Designing a minibinder for a Flavobacteriales ATPase domain protein

Our target is a histidine kinase/HSP90-like ATPase domain-containing protein from Flavobacteriales.

Target sequence: MNETINTVAQKVQALFKETHDGLVTNENRKILVSHNGTFSQELVGSLSNGVEKLLVSKGDKRIVIKRMFSILLEGLQNIRLHGQHDQNGEQLAFLVIAADDDSYKVHMANMVENSEVDKIQSYLDDLNSQEEDVLKEKYLTVLSNEFMSSKGGAGLGLITTRMKSGPLGCHFSELNEHQSLFVLEVTLPRIKR

Starting binder sequence: QDDDDIYYAAISAEPKGSFLAIAAGEGGKVNSEFVVPDTPENRAKAEALKNEKDPEKVMKAFF

Every structure and effect described here comes from computational prediction, not measurement.

The first trial changes the binder's asparagine 31 to glutamine and glutamate 33 to glycine, and predicted binding is reduced. Both sit on a strand that pairs with the target's sheet. In the starting design, Asn31 makes a backbone hydrogen bond to target Asn36, while Glu33 bonds to His20 and Ser34 and rests against Ile31. The variant cannot be placed with confidence. Glycine may loosen the strand, but we cannot separate the two replacements.

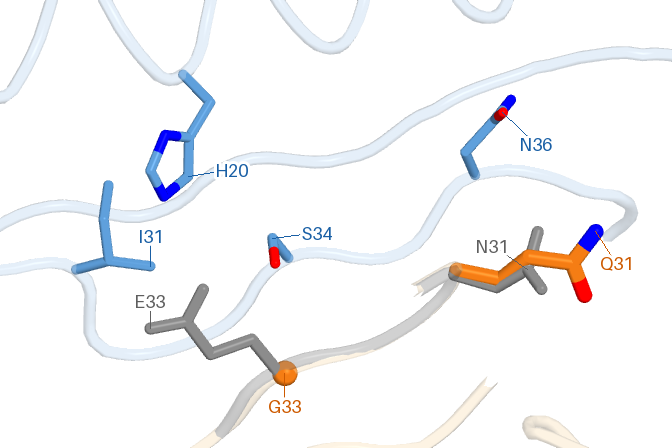
Glutamate 33 to glycine and asparagine 31 to glutamine near target His20, Ile31, Ser34 and Asn36, with old side chains gray, new ones orange and target residues blue. Each close-up shows one of several predicted models, with close polar atoms joined by dashes; the description keeps to bonds found in a majority of the models.

Next we pair lysine 16 to aspartate with asparagine 31 to glutamine, and the predicted effect is neutral. Position 16 has no lasting contact with the target either way, and Gln31 keeps the backbone bond to target Asn36. Glutamine seems tolerated, which points to glycine as the earlier problem. The starting design remains the current lead.

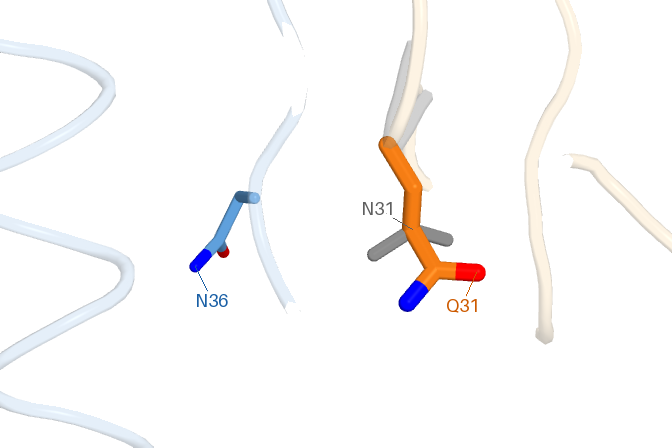
Asparagine 31 to glutamine beside target Asn36.

With phenylalanine 19 to tryptophan and methionine 59 to alanine, the modelled interaction gets weaker. Trp19 keeps its contact with target Leu54 and also reaches Lys58. But where Met59, on the binder's second helix, lay against target His35, Leu43 and Leu47, alanine only grazes Leu43. The binder's Phe63 also loses target Val33. Poorer filling of this hydrophobic patch is a likely cause.

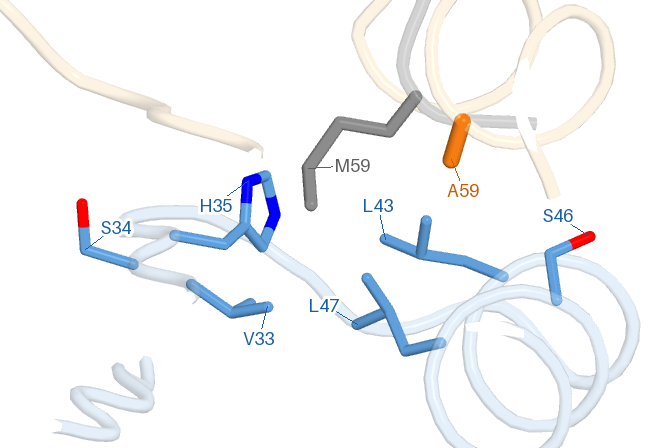
Methionine 59 to alanine near target His35, Leu43 and Leu47.

Now we change phenylalanine 34 to histidine, methionine 59 to aspartate and phenylalanine 63 to leucine. This is expected to be a much weaker binder. In the current lead, Phe34 touches target Val33, and the terminal Phe63 covers Val33, Ser46, Leu47 and Gly50. No reliable complex emerges, so we can only suspect the charge that aspartate would bring next to the target's leucines.

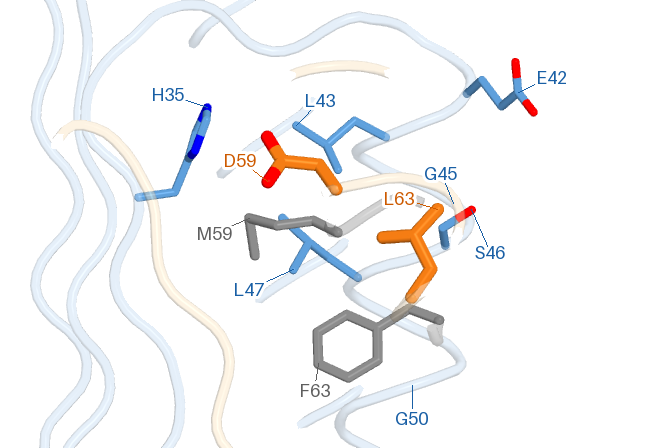
Phenylalanine 63 to leucine and methionine 59 to aspartate, laid onto the earlier pose near target Leu43, Ser46, Leu47 and Gly50.

Valine 35 to phenylalanine, together with glutamate 56 to lysine, is predicted to be strongly deleterious. Val35 pairs its backbone with target Leu32 and nestles against Leu32 and Leu54. Glu56 hydrogen bonds to target Ser40 and touches Leu43. The variant's position is uncertain, but a ring could crowd the leucines, and lysine cannot accept a hydrogen bond as glutamate does.

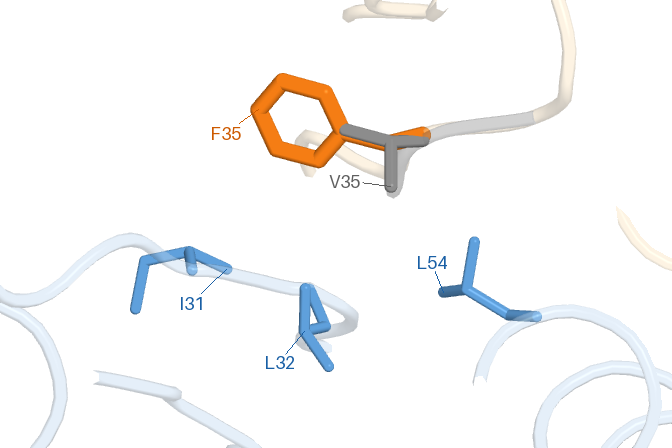
Valine 35 to phenylalanine, laid onto the earlier pose near target Ile31, Leu32 and Leu54.

For serine 32 to alanine with phenylalanine 63 to tyrosine, predicted binding is greatly reduced. Alanine lacks the hydroxyl with which Ser32 can bond to target His35, while tyrosine adds one at a largely nonpolar patch. Either could matter, and there is no dependable structure to decide between them.

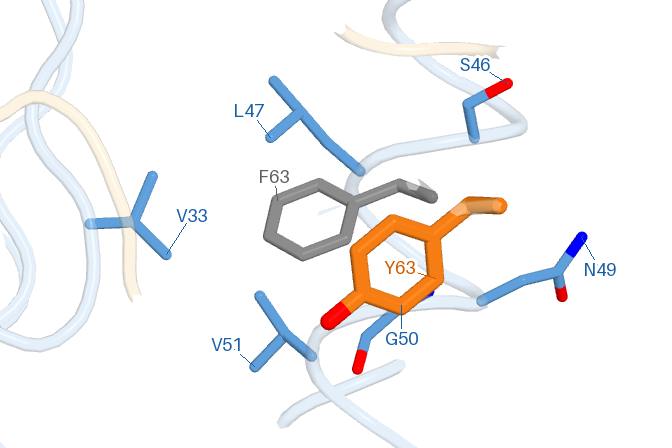
Phenylalanine 63 to tyrosine, laid onto the earlier pose near target Val33, Ser46, Leu47 and Gly50.

The next trial combines glutamate 56 to aspartate, lysine 60 to glutamate and phenylalanine 63 to tyrosine. The predicted effect is strongly negative, again without a trustworthy placement. Lys60 forms a salt bridge with target Glu42, so reversing its charge should turn attraction into repulsion. The shorter Asp56 might also miss target Ser40. Tyrosine has now appeared in two poor variants, though never alone.

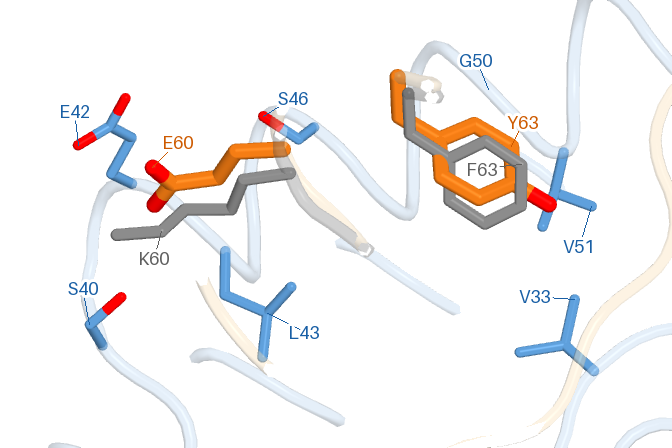
Phenylalanine 63 to tyrosine and lysine 60 to glutamate, laid onto the earlier pose near target Val33, Glu42, Leu43 and Ser46.

We then change valine 30 to asparagine, glutamate 47 to glutamine and phenylalanine 63 to methionine, and the modelled interaction gets much stronger. Val30, in the loop before the pairing strand, only brushed target Phe16. Asn30 instead hydrogen bonds to His35 and the backbone of Thr38, and the binder's Lys29 gains a salt bridge with target Glu90. Position 47 stays clear of the target, while Met63 keeps Ser46 and Gly50 but gives up Val33 and Leu47. The loop's new polar contacts may explain the gain, though no replacement is isolated. This becomes the current lead.

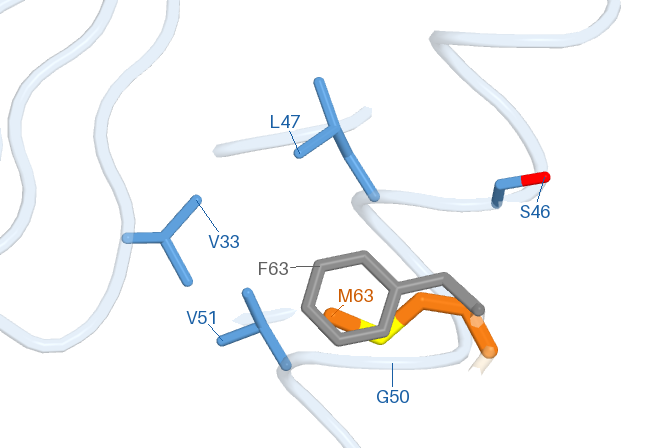
Phenylalanine 63 to methionine near target Val33, Ser46, Leu47 and Gly50.

From here, glutamate 33 to proline with methionine 63 to glutamine is expected to give a far weaker binder. Its placement is unresolved, but proline lacks the backbone NH used in strand pairing. It would probably disturb the bond to target Ser34, besides losing the one to His20. Glutamine also makes the side chain facing target Gly50 more polar.

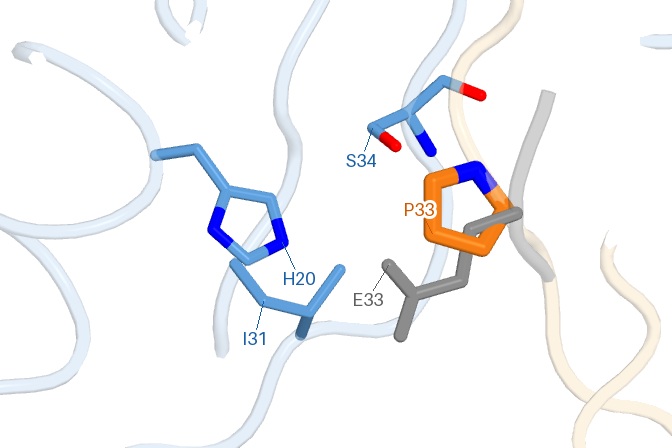
Glutamate 33 to proline, laid onto the earlier pose near target His20, Ile31 and Ser34.

Asparagine 31 to glutamine returns, now with methionine 59 to valine, and predicted binding is improved. Gln31 retains the pairing with target Asn36 and adds a hydrogen bond to His35 involving the backbone. Val59 still reaches target Leu43 and Leu47, so a compact, branched side chain appears sufficient. Glutamine was part of a neutral pair earlier, so the benefit may come from valine or from the changed surroundings. Both replacements join the current lead.

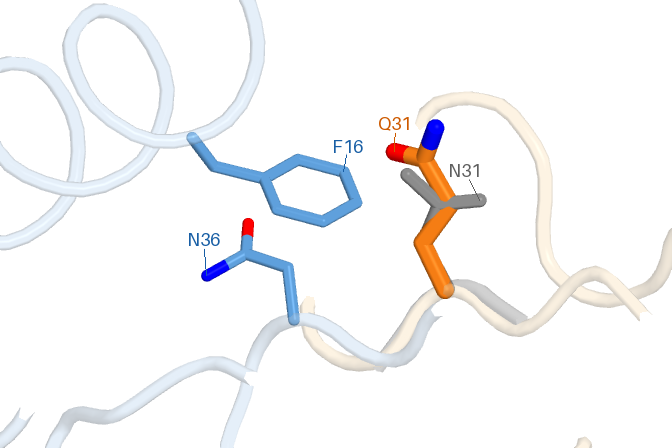
Asparagine 31 to glutamine near target Phe16 and Asn36.

Serine 18 to aspartate with lysine 29 to asparagine is predicted to be beneficial. Neither residue at 18 steadily engages the target. Position 29 trades its salt bridge with target Glu90 for hydrogen bonds to Asn36 and the backbone of Ala9, and settles against Gln13 and Leu92. The binder's Asn30 leaves target His35 and Thr38 to pair its backbone with Asn36, while Gln31 gains contact with Phe16 and another bond to Asn36. This closer fit suggests that Asn29 is the main contributor. We carry both replacements forward.

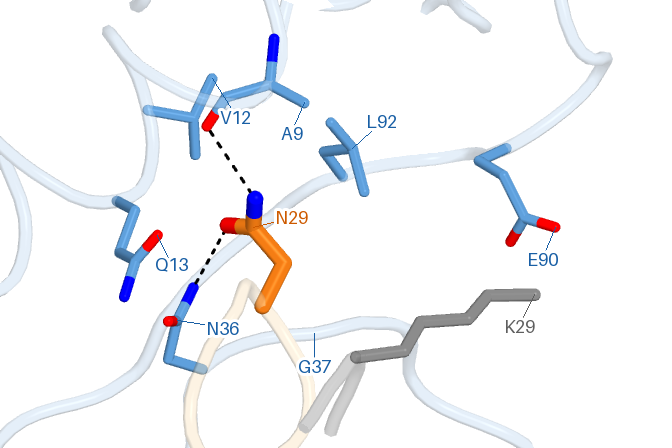
Lysine 29 to asparagine near target Ala9, Gln13, Asn36, Glu90 and Leu92.

When we change glycine 28 to proline and glutamate 33 to glycine, the predicted effect is negative. Pro28 makes fuller contact with target Gln13, and the binder's Asn29 now rests on Ala9. Gly33 preserves the backbone pairing with target Ser34 but loses the bond to His20. As in the first trial, the glutamate side chain seems to be missed, although proline could contribute.

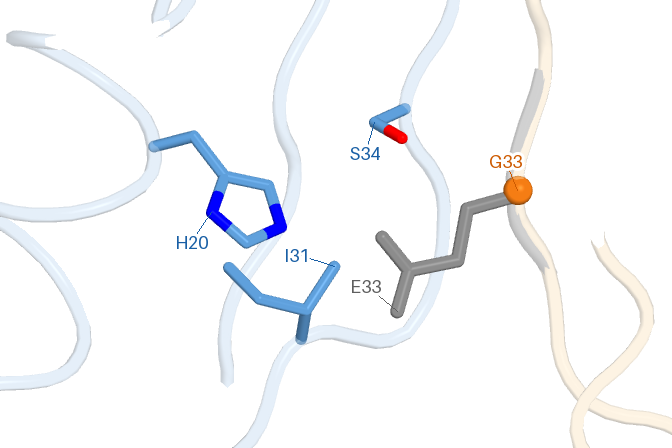
Glutamate 33 to glycine near target His20, Ile31 and Ser34.

Asparagine 30 to aspartate plus glutamine 31 to leucine makes the modelled interaction much weaker. In the current lead, both positions hydrogen bond to target Asn36. Leucine might suit target Phe16, but its side chain cannot form hydrogen bonds, and aspartate adds a charge to this closely fitted loop. With no credible complex to inspect, these remain possibilities.

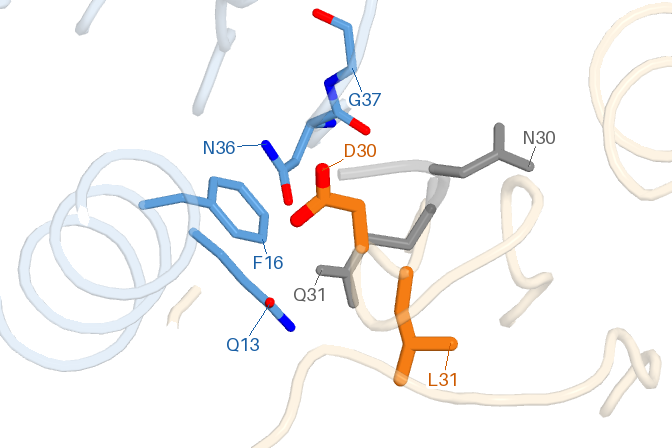
Glutamine 31 to leucine and asparagine 30 to aspartate, laid onto the earlier pose near target Gln13, Phe16 and Asn36.

With asparagine 29 to phenylalanine and lysine 60 to glutamine, predicted binding is sharply reduced. The ring lies against target Thr38, Glu90 and Leu92, without the hydrogen bonds to Ala9 and Asn36. The binder's Asn30 loses its pairing with target Asn36, and Gln31 slips off Phe16. Meanwhile, Gln60 gives up the salt bridge and only skims target Glu42 and Ser46. Both regions may share the cost.

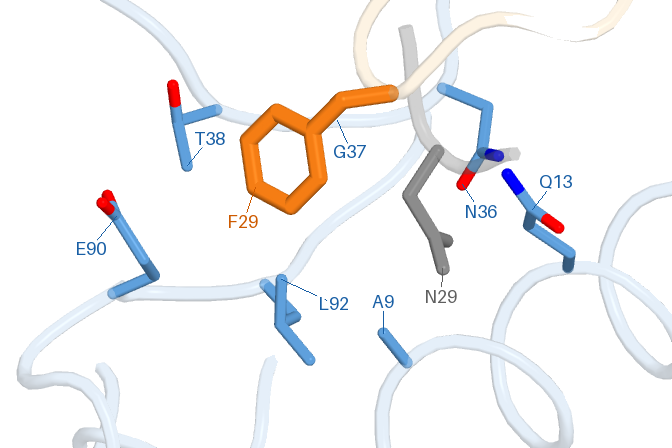
Asparagine 29 to phenylalanine near target Ala9, Asn36, Thr38, Glu90 and Leu92.

Changing asparagine 29 to glutamine and phenylalanine 34 to tryptophan is predicted to be highly deleterious. Trp34 touches target Val33 as phenylalanine did. Gln29, however, loses asparagine's hydrogen bonds and only brushes target Gln13, Asn36 and Gly37. The binder's Asn30 returns to target His35 and Thr38, and Gln31 loses Phe16 and a bond to Asn36. One extra methylene may be enough to upset the loop, though tryptophan cannot be excluded.

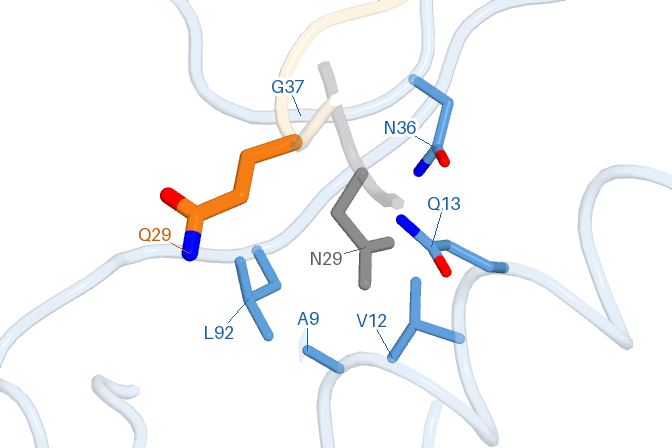
Asparagine 29 to glutamine near target Ala9, Gln13, Asn36 and Gly37.

The best design overall is therefore the one from the eleventh trial. It carries Asp18, Asn29, Asn30, Gln31, Gln47, Val59 and Met63, has a confidently modelled interface, and is expected to be a much stronger binder than the starting design.

Final binder sequence: QDDDDIYYAAISAEPKGDFLAIAAGEGGNNQSEFVVPDTPENRAKAQALKNEKDPEKVVKAFM

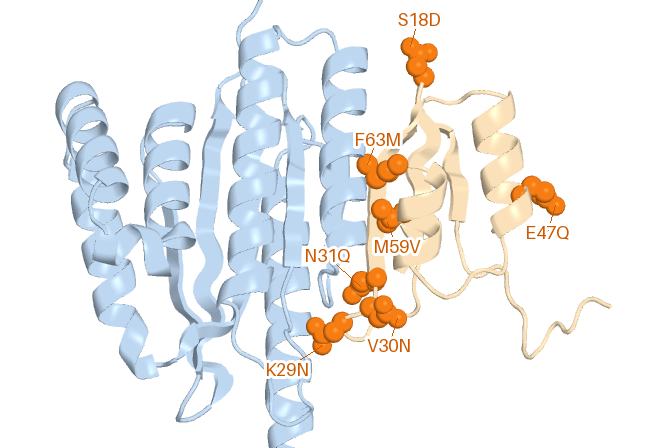
The final complex, with the target pale blue, the binder pale orange and side chains that differ from the start as orange spheres.

So what does this target want? The predictions favor a binder strand paired with target Leu32, Ser34 and Asn36, with Ser32 bonding to target His35 and Glu33 to His20. Leading into it, they favor neutral amides: Asn29, Asn30 and Gln31, gathered around target Asn36. They also favor hydrophobic cover, with Phe19 and Val35 on target Leu54, Phe34 on Val33, Val59 on Leu43 and Leu47, and Met63 over Gly50. At the polar edge, Glu56 meets target Ser40 and a positive Lys60 meets Glu42.

Since the replacements come in groups, the cautions are inferences. The predictions argue against glycine or proline at binder position 33, phenylalanine or glutamine in place of Asn29, a ring at 35, alanine or aspartate at 59, losing the positive charge at 60, and polar groups at 63.